# A minibinder against phage baseplate assembly protein V

The target was phage baseplate assembly protein V from Tumebacillus, or possibly one domain of it. The site was a largely hydrophobic surface of beta strands and loops, together with the N-terminal segment. The binder had 68 residues and approached it with two helices and two strands.

Target sequence: MVITNLLRAGIVSAVIPERCAVVVAFNDKDNLVSRELPVLVPKTLRAKYFRLPDVDESVLCAFLGNGIETGFCLGAFYTAVDLPPTDSMDVQGVWFDDGSFCVYEVASGMMTVFAKGDIVLRSESGSVVVQGDLRVTGQIYGAGYA

Starting binder: SIVRYTKKELREILNQQAREEFRQMGADPDQALRQIAPGIELFLRIMAALQNGDDDDDDDDAIIRVDV

Predicted starting complex, target first:
């Protein structure tokens, strides 16, 4: 007998940030809604990841039993109406809804950070070290040069 | 009833099921599977560990029992 229901794709209906979990609606014939499903992350000790799907995202879920009561959200995926930000294997990165992005171009080796707002580099007890030329087109403010 | 699969067999079944779910949702099945396959693999490791203990969670020949 073939397993048919361990995996289900659905649409995120609620996000529970404090538990890194989502509630998912399955718009198949039954219109089922899951319990809170934890979103899988690569690790949780000494480094933490926090990047949850939003409401209305398409996600795939996996269930431990013969129902939708205990399981996980495995992650989101692109569709015909929610397209990836690029079709090129030359580009790797993260794109944000406001047009900000952090990308790496494989062929050229160029790394770009573009922010619609501020970019903040903060070292609490050390320094920010630039090895190479620094080119600035705007004003530089600081206590002085040492 | 209980059906027994190797982890390898179950992976192939789940990958095919995922492709069908992606297609029904209007996604490119192969593109979406490439993005989610690490999660499917982690899920399989969790299932194996729960049934057989942590020593078998990396073993492609480990048996996973599914109640169908």
């Amino acid at each position: 007998m073939v397993i048919t229901n361990l995996l289900r794709a659905g649409i995120v209906s609620a996000v529970i940030p404090e538990r890194c979990a989502v509630v998912v609606a399955f718009n198949d014939k039954d219109n089922l809604v899951s319990r809170e499903l934890p979103v899988l992350v690569p690790k949780t000790l000494r480094a933490k990841y926090f990047r949850l799907p939003d409401v209305d995202e398409s996600v795939l879920c996996a269930f431990l039993g013969n129902g939708i009561e205990t399981g996980f959200c495995l992650g989101a995926f692109y569709t015909a109406v929610d397209l990836p930000p690029t079709d090129s294997m030359d580009v790797q990165g993260v794109w944000f809804d406001d047009g900000s992005f952090c990308v790496y171009e494989v062929a050229s080796g160029m790394m770009t950070v573009f922010a619609k707002g501020d970019i903040v580099l903060r070292s609490e007890s050390g320094s920010v070290v630039v090895q190479g030329d620094l080119r600035v087109t705007g004003q530089i403010y600081g206590a002085g040069y040492a | 009833s209980i059906v027994r699969y190797t982890k390898k067999e179950l992976r192939e079944i789940l990958n095919q099921q995922a492709r069908e779910e992606f297609r029904q949702m209007g996604a490119d099945p192969d593109q979406a599977l490439r993005q989610i396959a690490p999660g499917i693999e982690l899920f399989l490791r969790i299932m194996a560990a729960l049934q057989n203990g942590d020593d078998d969670d990396d073993d492609d020949d480990a048996i996973i029992r599914v109640d169908v």

The structures and effects described here came from computation and remain unverified predictions. Each round was compared with the reference, the best design up to that point, and its substitutions were carried forward only if it became the new reference. Substitutions were always in the binder, and their partners are marked as target residues.

## The first helix and the C-terminal tail

Round 1 put aspartate in place of Glu21 and leucine in place of Gln35, for a large predicted loss. The variant could not be placed reliably on the target. Glu21 had lain against target Arg8 and Leu60 and hydrogen-bonded to the backbone of target Ala9, while Gln35 had no lasting partner. Aspartate, one carbon shorter, may have fallen short of that backbone, though neither substitution was tested alone.

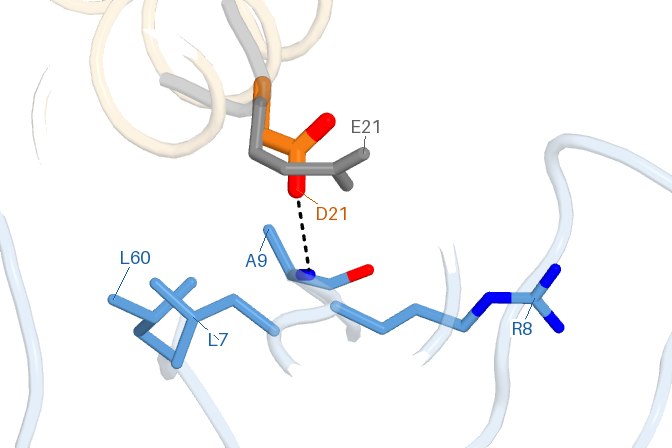
Aspartate in place of Glu21 near target Leu7, Arg8, Ala9 and Leu60, with the old side chain gray, the new one orange and target residues blue. These views use one predicted model apiece and draw its polar contacts as dashes; some don't hold up in repeat predictions, and the text doesn't count them.

In round 2, proline in place of Asp67 and glutamine in place of Val68 were expected to help, and the pair became the reference. Asp67 had only grazed target Asn66, whereas the backbone of Pro67 hydrogen-bonded to target Thr4. Gln68 gave up valine's packing against target Met1 and Ile3, and binder Gln17 picked up target Asn5. Proline restricts the backbone and may have steadied the tail.

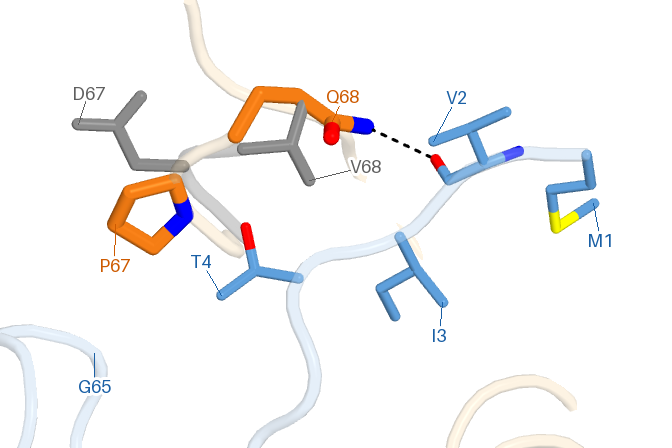
Proline in place of Asp67 and glutamine in place of Val68, with target Met1 to Thr4 and Gly65.

Arginine in place of Glu21 and leucine in place of Phe22, in round 3, were predicted to be very damaging. Arg21 hydrogen-bonded to target Asn5 and the Leu7 backbone, abandoning glutamate's partners. Leu22 kept target Phe77 but lost target Leu60. The new bonds apparently did not make up for the lost contacts, and a positive charge near target Arg8 may have added to the cost.

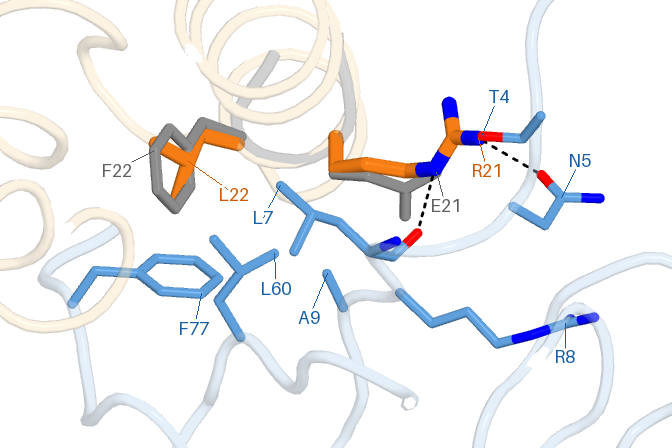
Arginine in place of Glu21 and leucine in place of Phe22, with target Asn5, Leu7, Arg8, Ala9, Leu60 and Phe77.

Round 4 tried tyrosine in place of Leu14, which was expected to hurt badly. Leucine had nestled against target Leu6 and Leu7, and with tyrosine no dependable complex emerged. A long side chain with a polar tip probably suited this greasy spot poorly.

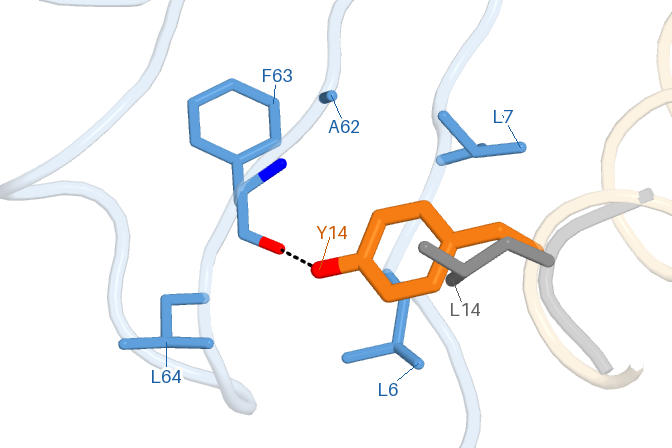
Tyrosine in place of Leu14, with target Leu6, Leu7 and Ala62 to Leu64.

Round 5 combined valine in place of Ile13 with phenylalanine in place of Leu14, a pair predicted to be tolerated, without gain. Val13 lost touch with target Ile3, but Phe14 kept both target leucines. A ring could therefore fit, suggesting that tyrosine's hydroxyl had been the trouble.

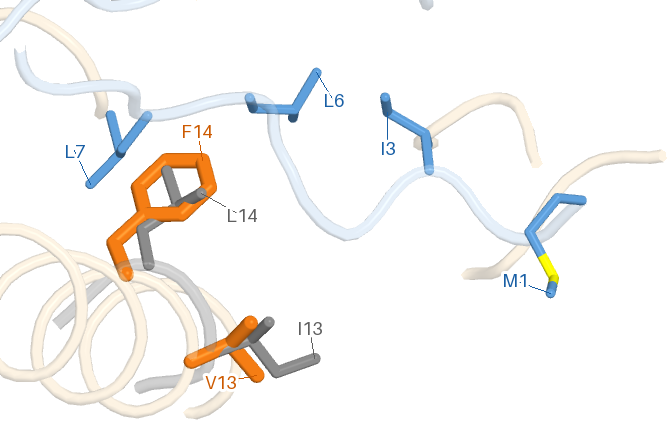
Valine in place of Ile13 and phenylalanine in place of Leu14, with target Met1, Ile3, Leu6 and Leu7.

With asparagine in place of Leu10 and glutamine in place of Glu21, round 6 gave a large predicted loss. Gln21 kept glutamate's contacts and added target Leu7, while Asn10 lost only a faint contact with target Ile3. Binder Gln17 shifted from target Thr4 and Asn5 to the Ile3 backbone. These changes hardly explained so large a loss; the missing charge beside target Arg8, or Leu10's role in the binder's fold, might have mattered.

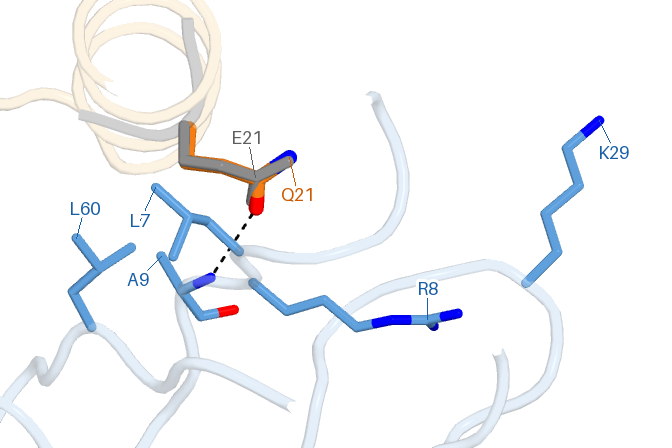
Glutamine in place of Glu21, with target Leu7, Arg8, Ala9, Lys29 and Leu60.

## The two helices across the strand surface

Round 7 placed isoleucine at Met25 and leucine at Ile46, and was predicted to be severely damaging. The model found no convincing arrangement of the two proteins. Met25 had stretched over target Ala9, Gly10, Ile11 and Phe77, and Ile46 had met target Phe72. Shorter, branched isoleucine may have been unable to follow methionine's path, although Leu46 could also have contributed.

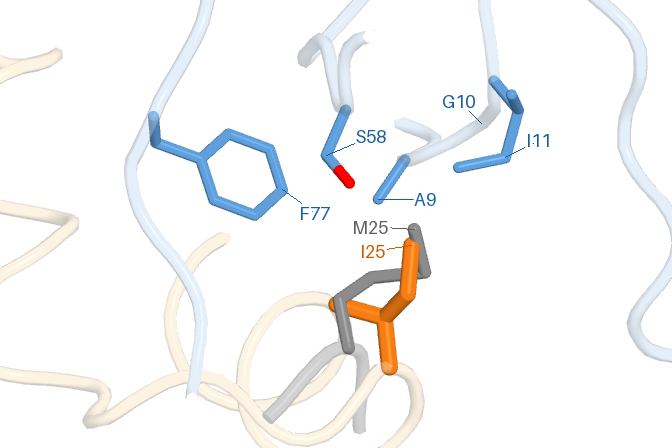
Isoleucine in place of Met25, with target Ala9, Gly10, Ile11, Ser58 and Phe77.

Glutamate in place of Gln24 and tyrosine in place of Gln35 were expected to hurt in round 8. Gln24 had brushed target Asp28, and Gln35 target Ala76 and Tyr78; neither replacement held a partner. Repulsion between Glu24 and target Asp28 was one possible cause.

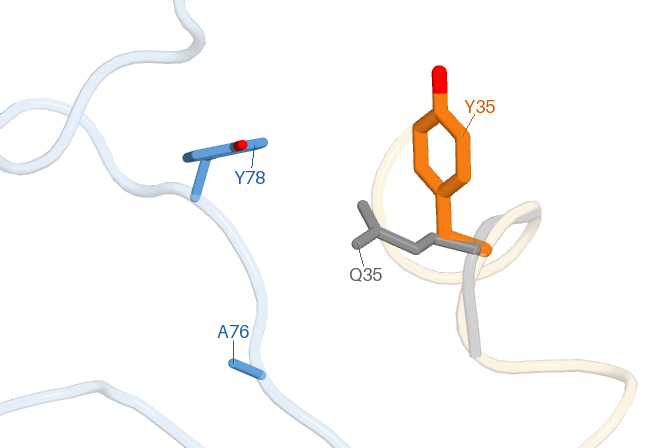
Tyrosine in place of Gln35, with target Ala76 and Tyr78.

Round 9, tyrosine in place of Ala32, brought a large predicted loss. The ring kept alanine's contact with target Phe77 and reached target Tyr78, but binder Ile36 lost its own contact with that phenylalanine. The added bulk seemed to disrupt the neighboring packing.

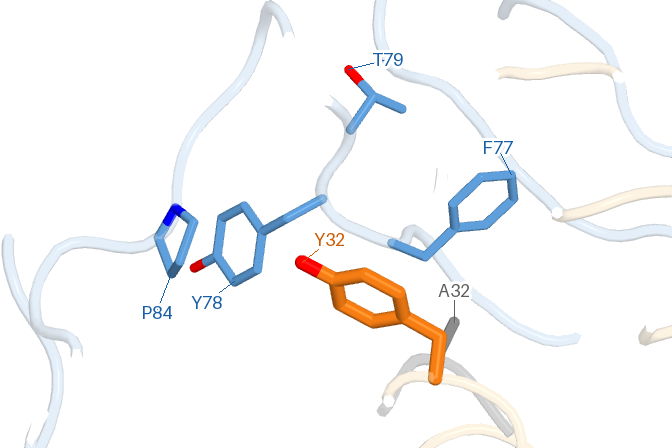
Tyrosine in place of Ala32, with target Phe77, Tyr78, Thr79 and Pro84.

In round 10, alanine in place of Lys8 and leucine in place of Ile36 were predicted to be advantageous, and both entered the reference. Position 8 stayed off the interface, and Leu36 met the same target residues as isoleucine: Leu60, Leu74, Gly75 and Phe77. Binder Ile40 gained target Leu7 and Leu60, while Glu21 lost the latter. Subtle repacking or a steadier helix might have been responsible, as both new residues favor helices.

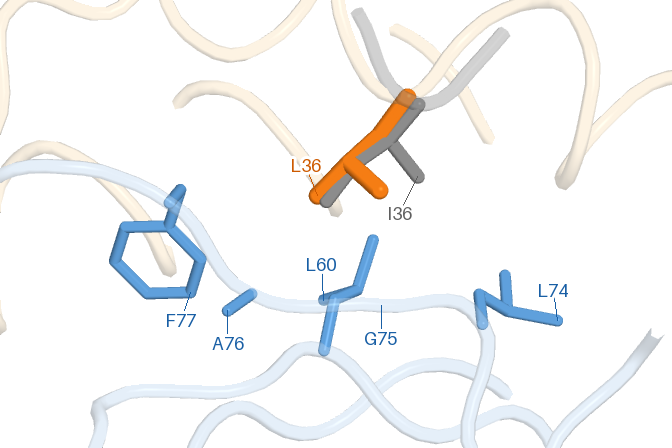
Leucine in place of Ile36, with target Leu60 and Leu74 to Phe77.

Round 11 introduced glutamine in place of both Ala18 and Leu42, and was expected to hurt greatly. The binder's placement became uncertain. Ala18 had sat lightly against target Leu7 and Leu60, and Leu42 had rested on target Leu40. A larger, polar residue at position 18 may have crowded the hydrophobic center.

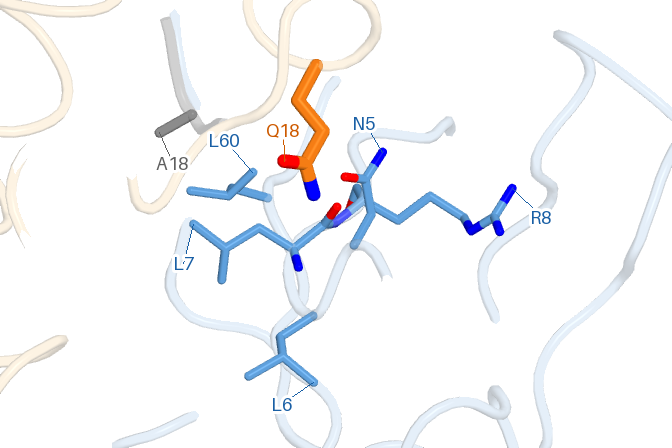
Glutamine in place of Ala18, overlaid on the reference's pose, with target Asn5 to Arg8 and Leu60.

Tryptophan in place of Leu36 and methionine in place of Gln68 gave a heavy predicted loss in round 12, leaving no trustworthy complex. Gln68 had made a backbone hydrogen bond to target Asn66, which methionine could in principle also make. Tryptophan overfilling the space between target Leu60 and Phe77 was the likelier explanation, though it was not isolated.

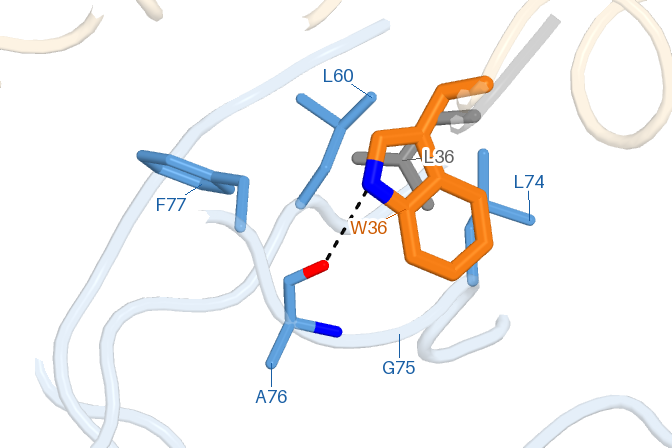
Tryptophan in place of Leu36, with target Leu60 and Leu74 to Phe77.

## The target's N-terminal segment and the interface edges

Round 13 tested phenylalanine in place of Tyr5, which was predicted to be tolerated and left the reference unchanged. Both rings lay against target Ile3, so the hydroxyl appeared dispensable.

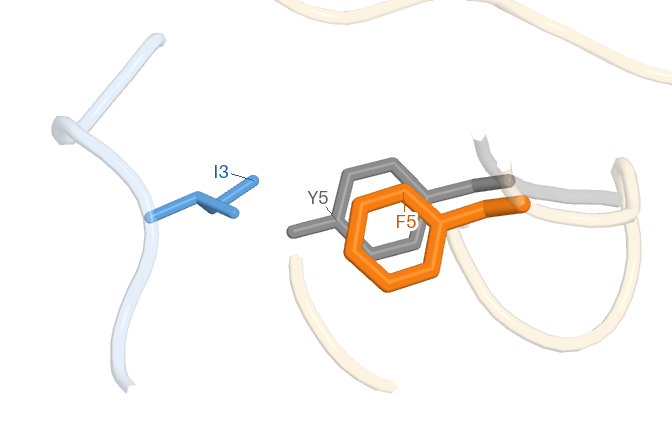
Phenylalanine in place of Tyr5, with target Ile3.

For round 14, phenylalanine in place of Gln17, the prediction was a loss. Glutamine had hydrogen-bonded to target Asn5 and the Leu6 backbone. The ring could do neither and leaned on target Ile3 and Thr4 instead, while binder Met47 and Val66 lost target Leu6. The amide probably helped hold this segment in position.

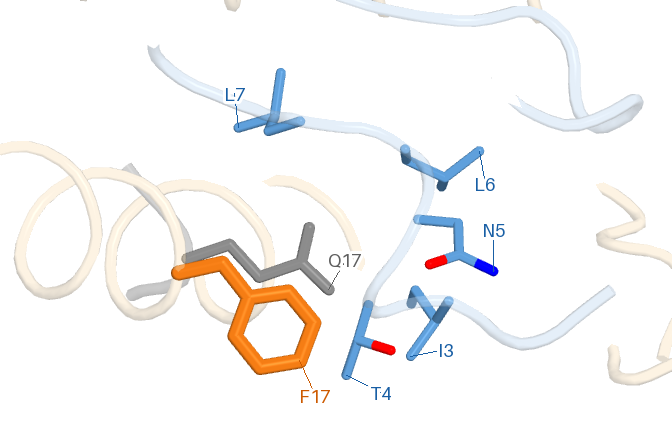
Phenylalanine in place of Gln17, with target Ile3 to Leu7.

Round 15 paired arginine in place of Leu10 with valine in place of Ala27, and was predicted to be highly damaging. No reliable binding geometry was found. Leu10 had only skimmed target Ile3, while Ala27, in the loop between the helices, had fitted against target Phe77 and Thr79. Valine may have crowded that loop, or a polar residue at position 10 may have unsettled the binder, as was possible in round 6.

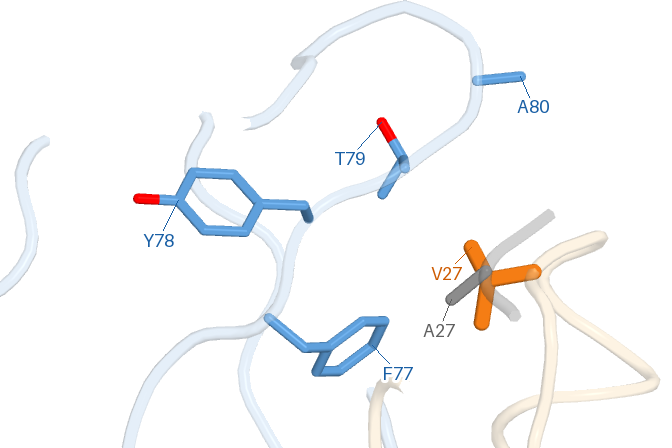
Valine in place of Ala27, with target Phe77 to Ala80.

Histidine in place of Phe22 and asparagine in place of Gln68 were expected to hurt considerably in round 16. His22 still touched target Leu60 and Phe77, but a polar ring was probably a poorer partner for them. Asn68 traded the backbone bond to target Asn66 for contact with target Met1, and binder Gln17 lost its bond to target Asn5, so either substitution could have been responsible.

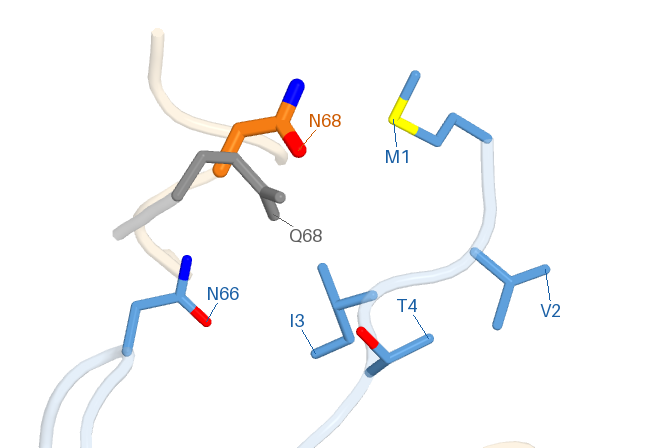
Asparagine in place of Gln68, with target Met1 to Thr4 and Asn66.

## The second helix beside target Leu40

Round 17, with leucine in place of Tyr5 and arginine in place of Gly39, produced a predicted gain and a new reference. Leu5 kept target Ile3. Glycine had scarcely reached target Leu40 and Leu74, whereas arginine hydrogen-bonded to both backbones and lay along the latter. Binder Pro67 also gained a backbone-to-backbone bond with target Thr4. Filling the gap at position 39 was a plausible benefit, but the two substitutions were not separated.

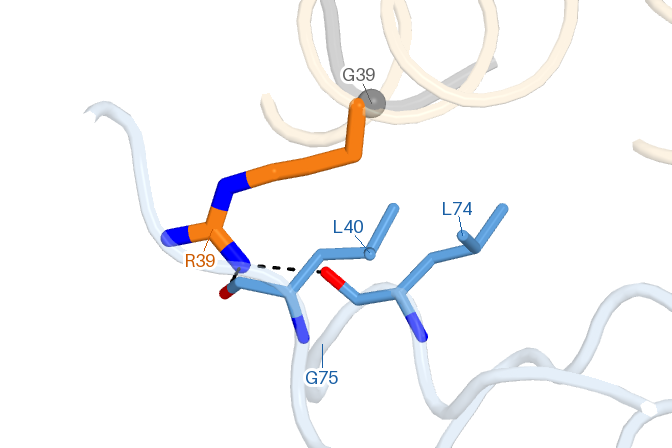
Arginine in place of Gly39, with target Leu40, Leu74 and Gly75.

In round 18, glutamine in place of Leu42 was predicted to be advantageous and was carried forward. It kept the contact with target Leu40 and added a hydrogen bond to the target Val41 backbone, although binder Arg39 lost its bond to target Leu74. This pointed to Gln18 as the problem in round 11, with the caveat that the reference had since changed.

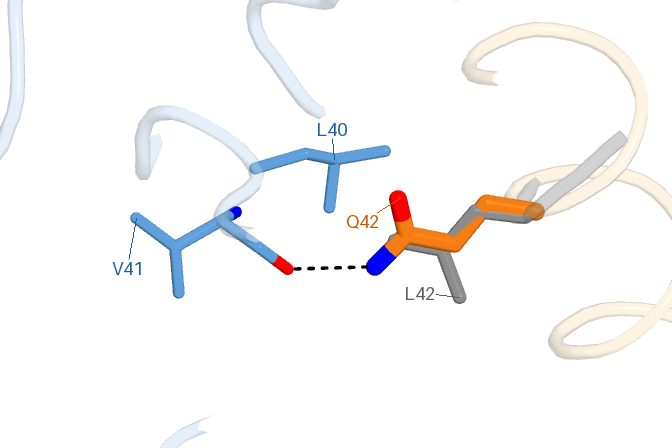
Glutamine in place of Leu42, with target Leu40 and Val41.

## The resulting interface

The round 18 design was the best overall, with a confidently modelled interface and a large predicted gain over the start. It carried Leu5, Ala8, Leu36, Arg39, Gln42, Pro67 and Gln68.

Final binder: SIVRLTKAELREILNQQAREEFRQMGADPDQALRQLAPRIEQFLRIMAALQNGDDDDDDDDAIIRVPQ

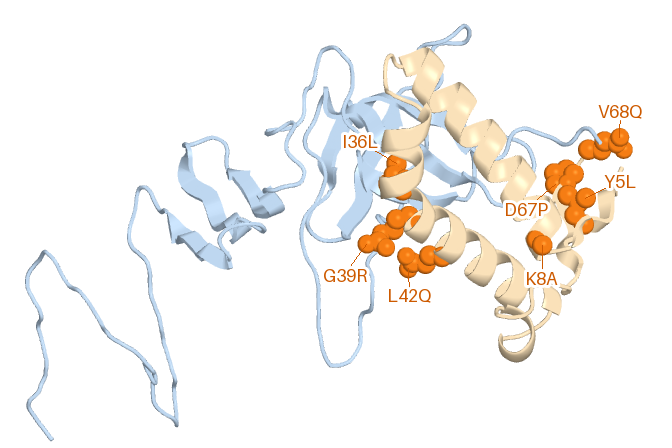
The whole final complex, with the target pale blue, the binder pale orange and side chains that differ from the start as orange spheres.

The predictions favored a closely fitted hydrophobic center: binder Phe22, Met25 and Leu36 around target Leu60 and Phe77, with leucine or phenylalanine at position 14 against target Leu6 and Leu7. Binder Phe43, Ile46 and Leu50 extended this surface toward target Leu64 and Phe72, though none was varied alone. Position 5 accepted several hydrophobic side chains.

Around that center, the favored designs offered hydrogen bonds to the target's backbone, from Gln17, Glu21, Gln42 and the main chain of Pro67, with the long Arg39 beside target Leu74. The predictions argued against tyrosine at positions 14 and 32 and phenylalanine at 17. Less certainly, because the evidence came from paired substitutions, they discouraged extra bulk at 18, 27 and 36, polar residues at 10 and 22, and any replacement of Glu21.